# Fitting a nanobody to a Bernalvirus helix-turn-helix protein

The residue to get your bearings from is an arginine on one of the target's helices, which the starting nanobody reaches with both CDR1 and CDR3. The target is a helix-turn-helix DNA binding protein from Bernalvirus.

Target sequence: MHGRYGGSRLASMQTTARMTTTPGTPPAARLVVRRGEVEERKARAGIRTDEELARMAGLHPTQISRVLSGHCDPGTKFVAGILYVFGPDAFEALFDVVDDNADAA

Starting binder: QVQLVESGGGMVQPGGSLRLSCAASGFTVSSNGMSWVRRAPGKGPEWVSTIFRIGGLTNYADSVKGRFTISRDNAKNTLYLQMNSLKPEDTALYYCAAYNANSRSTHWGQGTQVTVSS

Numbering runs sequentially along each chain and follows no antibody scheme. All structures and binding effects here come from computation, not from measurement.

That arginine is target R44. Next door, the binder's CDR2 covers a hydrophobic patch made of target A45, I47, M56, Y84 and V85, while binder R53, D62 and R104 form salt bridges with target D89, R48 and E37, respectively. Each candidate is a single edit to the incumbent, meaning the best design so far.

## L to Y at position 57

Putting Y in place of L at position 57 should make binding much weaker. This CDR2 leucine rests against target Y84, and with tyrosine the binder cannot be placed reliably. The larger, stiffer ring may not fit, so L57 stays.

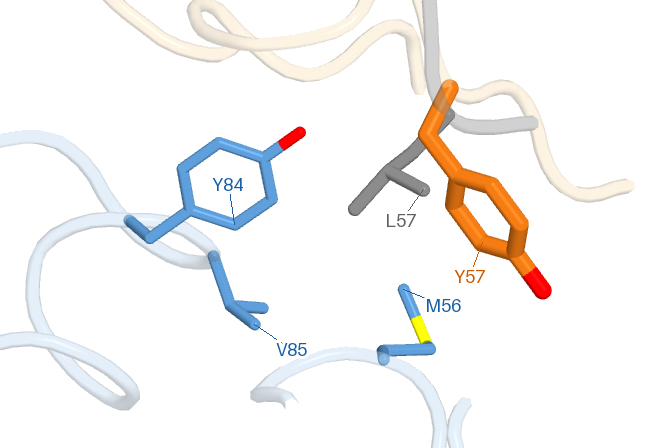
L to Y at position 57, with the old side chain in gray, the new one in orange and target M56, Y84 and V85 in blue. These views use one predicted model apiece and draw its polar contacts as dashes; only those that persist from model to model count as bonds in the text.

## Y to W at position 99

Y to W at position 99 is predicted to benefit binding relative to the incumbent. The CDR3 tyrosine lies against target R44, whereas tryptophan covers A45 too, and that broader cover plausibly explains the gain. Hydrogen bonds to the target backbone also shift: binder T50 gains one to A45, while S35 loses its bond to R44 and N59 its bond to A45. This candidate becomes the incumbent.

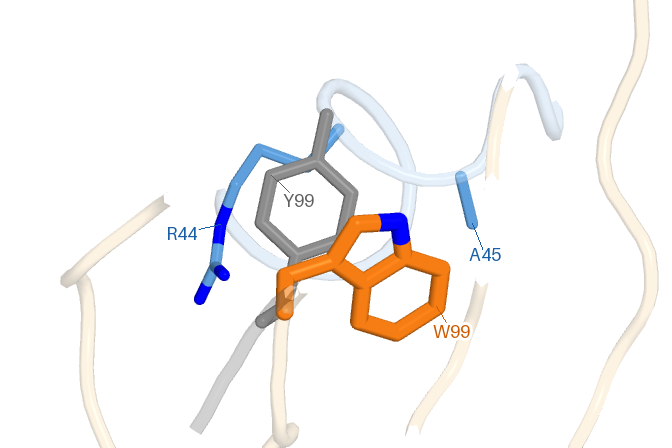
Y to W at position 99, beside target R44 and A45.

## N to F at position 100

With N to F at position 100, predicted binding suffers. In the incumbent, this CDR3 asparagine hydrogen-bonds to target D89. Phenylalanine has no polar group to offer, and bonds to target R44 through its backbone instead. Neighbouring binder A101 also loses its packing against target R41 and F86, which may add to the cost. N100 stays.

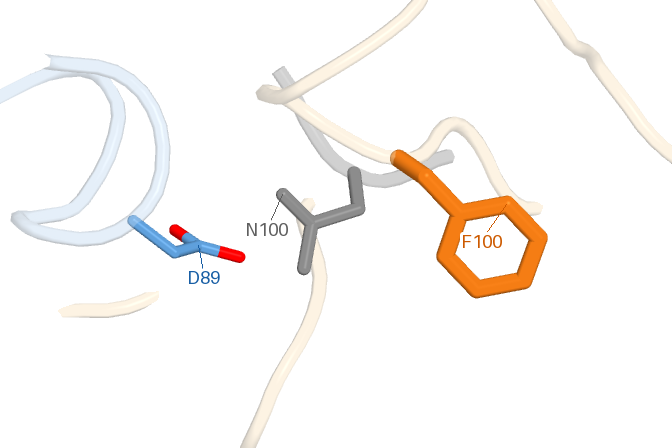
N to F at position 100, with target D89.

## F to I at position 52

The variant with F to I at position 52 has a far looser modelled grip. From CDR2, phenylalanine spans target A45, I47, M56 and V85. Isoleucine reaches only M56 and V85, and binder L57 loses touch with V85. Hydrophobicity alone is apparently not enough without the ring's reach, and F52 is kept.

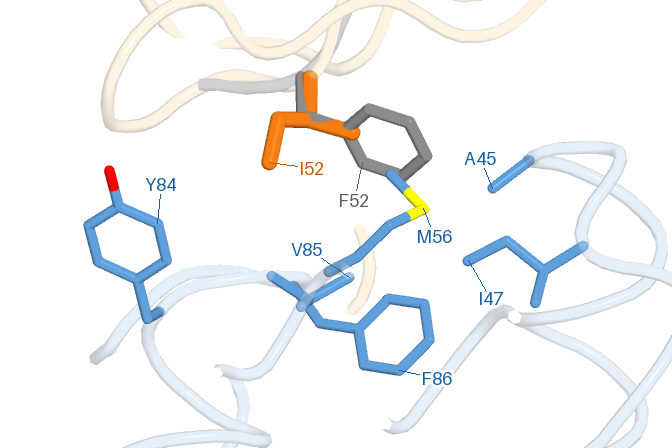
F to I at position 52, among target A45, I47, M56 and V85.

## F to W at position 52

Changing F to W at position 52 should weaken binding sharply. Phenylalanine sits across the hydrophobic patch, but the tryptophan candidate has no dependable bound arrangement. The indole may be too large or the wrong shape for that space. The incumbent stands.

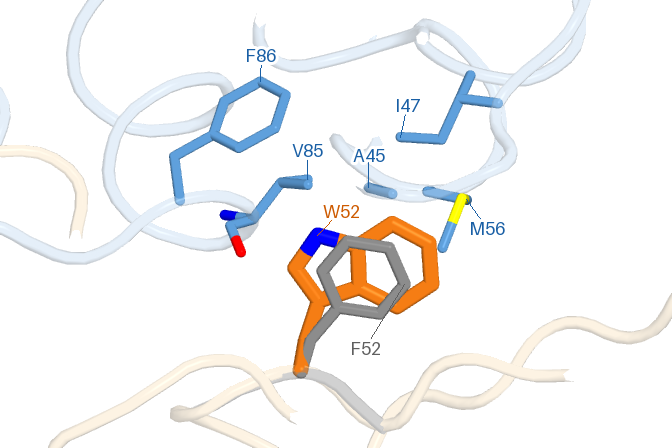
F to W at position 52, laid onto the earlier design's pose near target A45, I47, M56 and V85.

## R to Y at position 104

R to Y at position 104 is expected to be very detrimental to binding. This CDR3 arginine pairs with target E37 and leans on E40, although it also sits near the positive target R41. The tyrosine candidate gives no trustworthy complex to inspect, but losing the charge that complements those glutamates is a reasonable suspect. R104 stays.

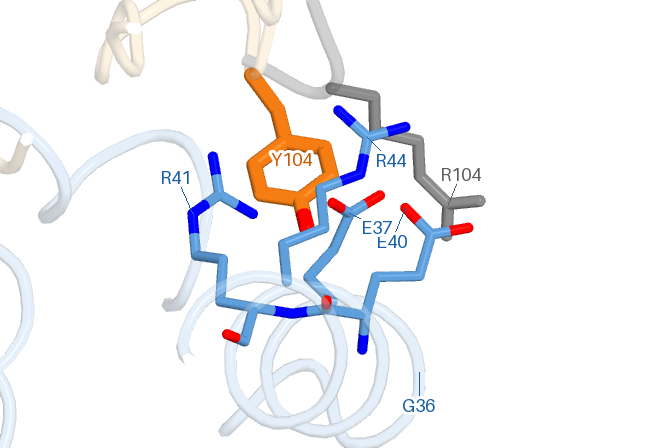
R to Y at position 104, with target E37, E40, R41 and R44.

## F to E at position 52

With F to E at position 52, computed binding suffers badly. No convincing docked structure emerges. Glutamate would put a charge where the ring meets nonpolar target side chains, presumably giving up water for little in return. The edit is dropped.

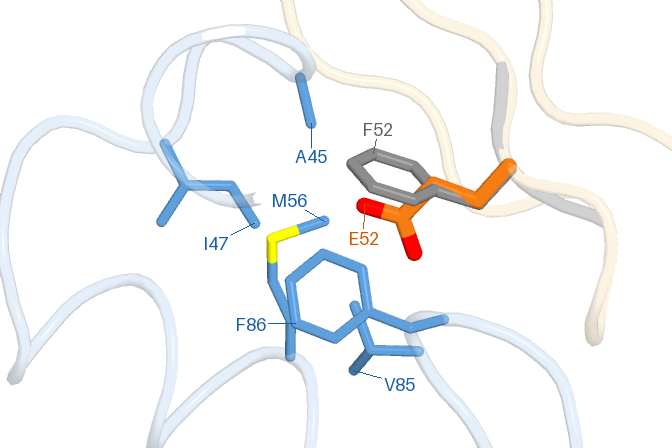
F to E at position 52, overlaid on the earlier design's pose with target A45, I47, M56 and V85.

## T to N at position 50

The predicted grip with T to N at position 50 is far looser than before. This CDR2 threonine both touches target A45 and hydrogen-bonds to its backbone. Asparagine leaves the binder's placement uncertain, perhaps because it lacks the methyl group and holds its polar atoms farther out. T50 is retained.

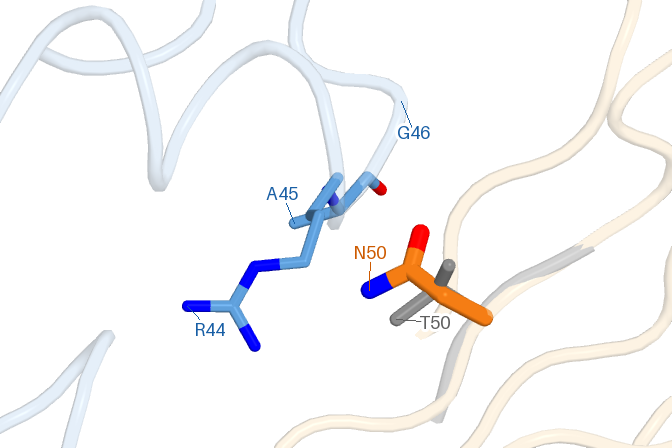
T to N at position 50, laid onto the earlier design's pose beside target R44, A45 and G46.

## F to T at position 52

Switching F to T at position 52 should make binding much weaker. Threonine keeps target V85 but gives up A45, I47 and M56, probably leaving much of the patch uncovered. Elsewhere, binder I54 picks up target P88, while binder L57 and A101 lose packing against target V85 and R41, respectively. The incumbent holds.

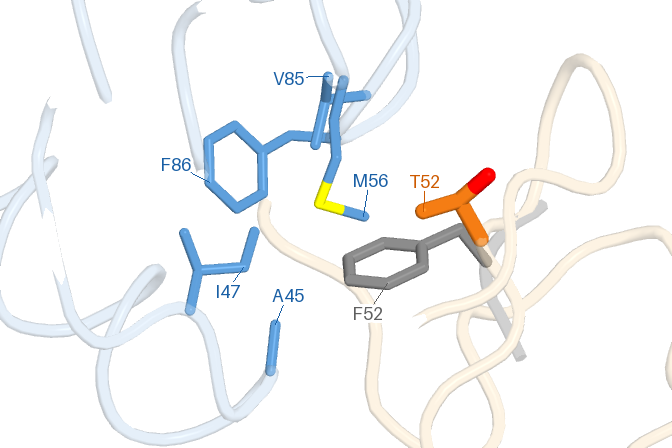
F to T at position 52, with target A45, I47, M56, V85 and F86.

## I to F at position 54

I to F at position 54 is predicted to help binding. The CDR2 isoleucine touches target Y84, and phenylalanine keeps that contact while extending to target P88. Aromatic rings tend to sit well against proline, which likely accounts for the improvement. F54 joins W99 in the incumbent.

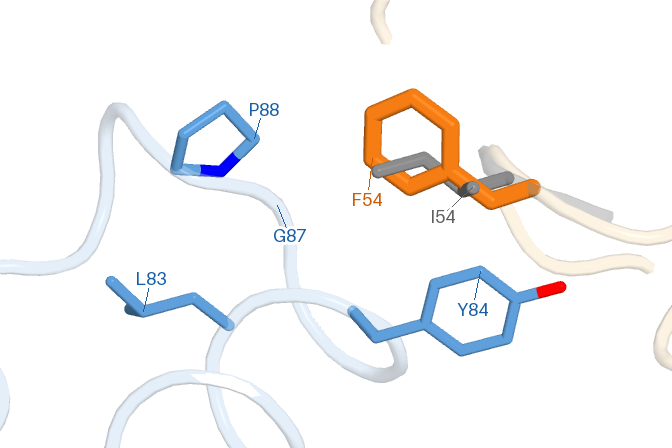
I to F at position 54, near target Y84 and P88.

## T to Y at position 50

With T to Y at position 50, modelled binding suffers heavily. Threonine fits closely against target A45, whereas the tyrosine candidate finds no reliable seat on the target. A bulky ring probably cannot reproduce that short-range packing and hydrogen bond. T50 stays.

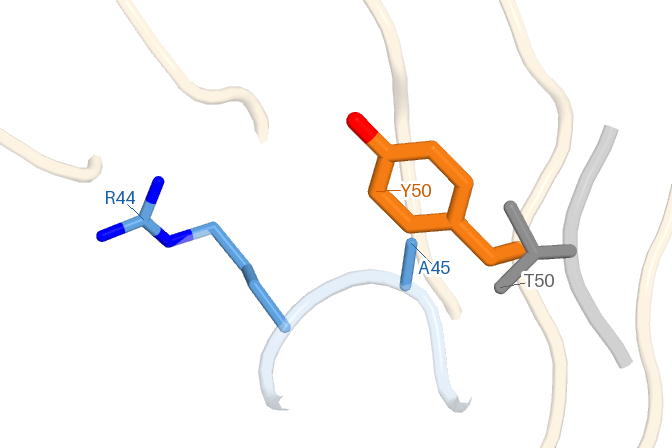
T to Y at position 50, beside target R44 and A45.

## G to I at position 33

The variant with G to I at position 33 has a tighter predicted grip. Glycine at this CDR1 position makes no lasting contact, but isoleucine reaches target F86, apparently filling unused space with hydrophobic surface. In addition, binder W99 now lies against target R41, and binder T106 hydrogen-bonds to target R44. I33 is carried forward.

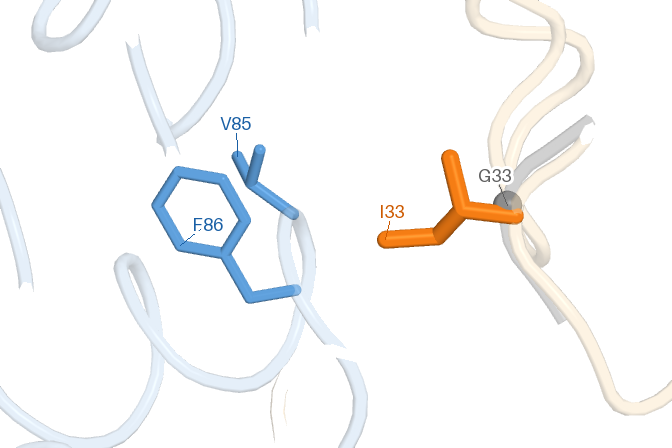
G to I at position 33, with target V85 and F86.

## F to Y at position 54

Changing F to Y at position 54 should leave binding about the same. Either ring rests on target Y84 and P88, and the hydroxyl finds no evident partner. Binder R53 gains a contact with target G87, to no clear effect. The incumbent keeps F54.

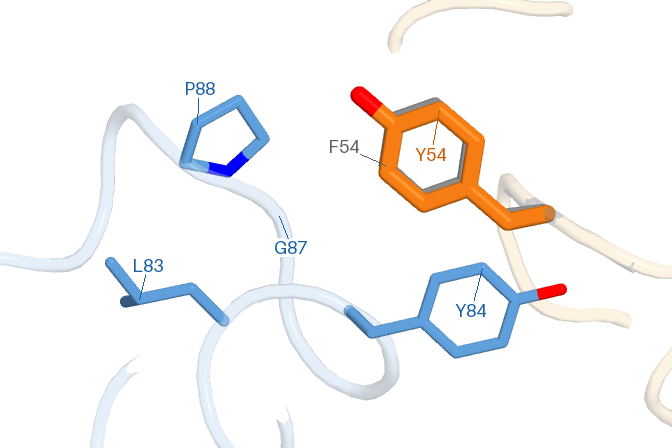
F to Y at position 54, near target Y84, G87 and P88.

## S to D at position 105

S to D at position 105 is expected to be neutral for binding. Both residues hydrogen-bond to target R44 through the CDR3 backbone, which may be why the side chain makes little difference. The added negative charge forms no salt bridge, and S105 stays.

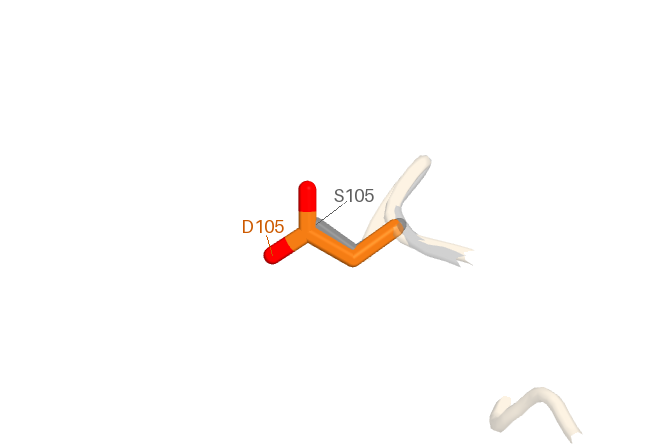
S to D at position 105, with no target residue close enough to be drawn.

## R to Q at position 104

With R to Q at position 104, predicted binding suffers. Glutamine hydrogen-bonds to target E40, touches R41 and bonds to R44 through its own backbone. However, the salt bridge to target E37 disappears, as do the backbone bonds from binder S103 and S105 to target R44. The new contacts, including those between binder N102 and target D89, seem not to repay those losses. R104 is kept.

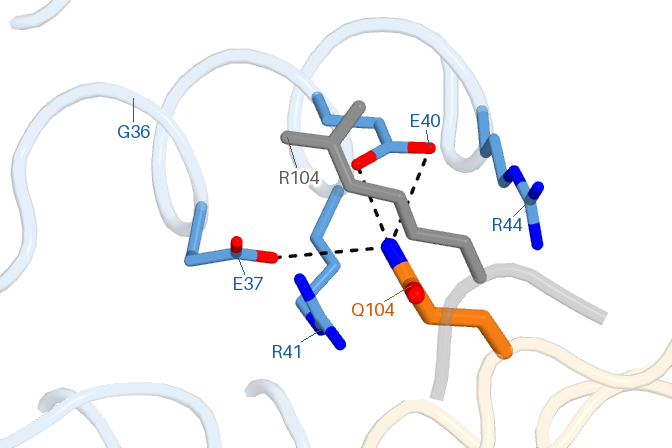
R to Q at position 104, with target E37, E40, R41 and R44.

## N to S at position 102

The computed grip with N to S at position 102 is about as tight as before. Both CDR3 residues only graze target R41, D89, A90 and A93, so shortening the side chain probably changes little. The incumbent is unchanged.

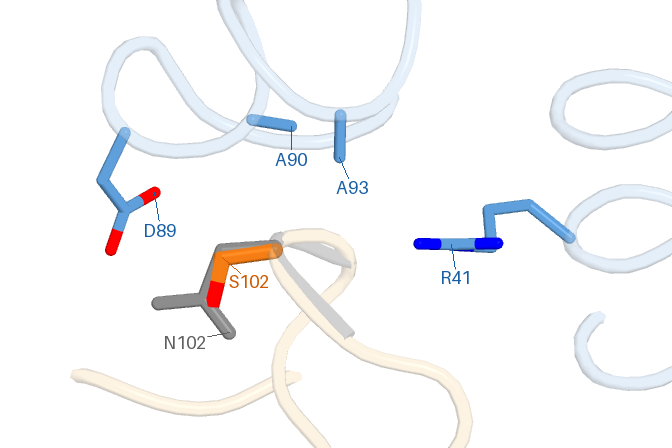
N to S at position 102, near target R41, D89, A90 and A93.

## The resulting design

The best design overall combines G to I at position 33, I to F at position 54 and Y to W at position 99. It is predicted to bind far better than the start, with a confidently modelled interface.

Final binder: QVQLVESGGGMVQPGGSLRLSCAASGFTVSSNIMSWVRRAPGKGPEWVSTIFRFGGLTNYADSVKGRFTISRDNAKNTLYLQMNSLKPEDTALYYCAAWNANSRSTHWGQGTQVTVSS

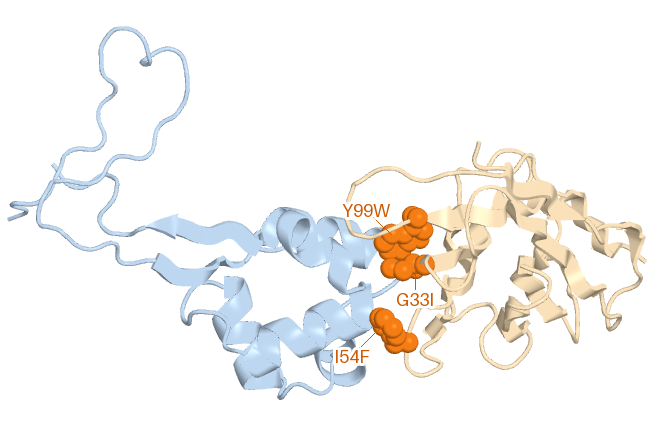
The whole final complex, with the target in pale blue, the binder in pale orange and side chains that differ from the start as orange spheres.

## What this target wants

The predictions favor hydrophobic side chains sized to each part of the surface. Binder position 52 wants phenylalanine across target A45, I47, M56 and V85. Around it, they favor tryptophan at 99 against target R41, R44 and A45, phenylalanine or tyrosine at 54 over target Y84 and P88, and isoleucine at 33 against target F86.

Among polar contacts, they favor keeping binder T50 on the backbone of target A45, binder N100 with target D89, and binder R104 opposite target E37. Binder positions 102 and 105 look more forgiving, though each is tested with only one substitution.

On the binder, avoid smaller, larger or charged replacements at 52, asparagine or tyrosine at 50, tyrosine at 57, phenylalanine at 100 and loss of the positive charge at 104. Extra bulk appears to pay where it reaches new target surface while preserving the contacts that position already makes.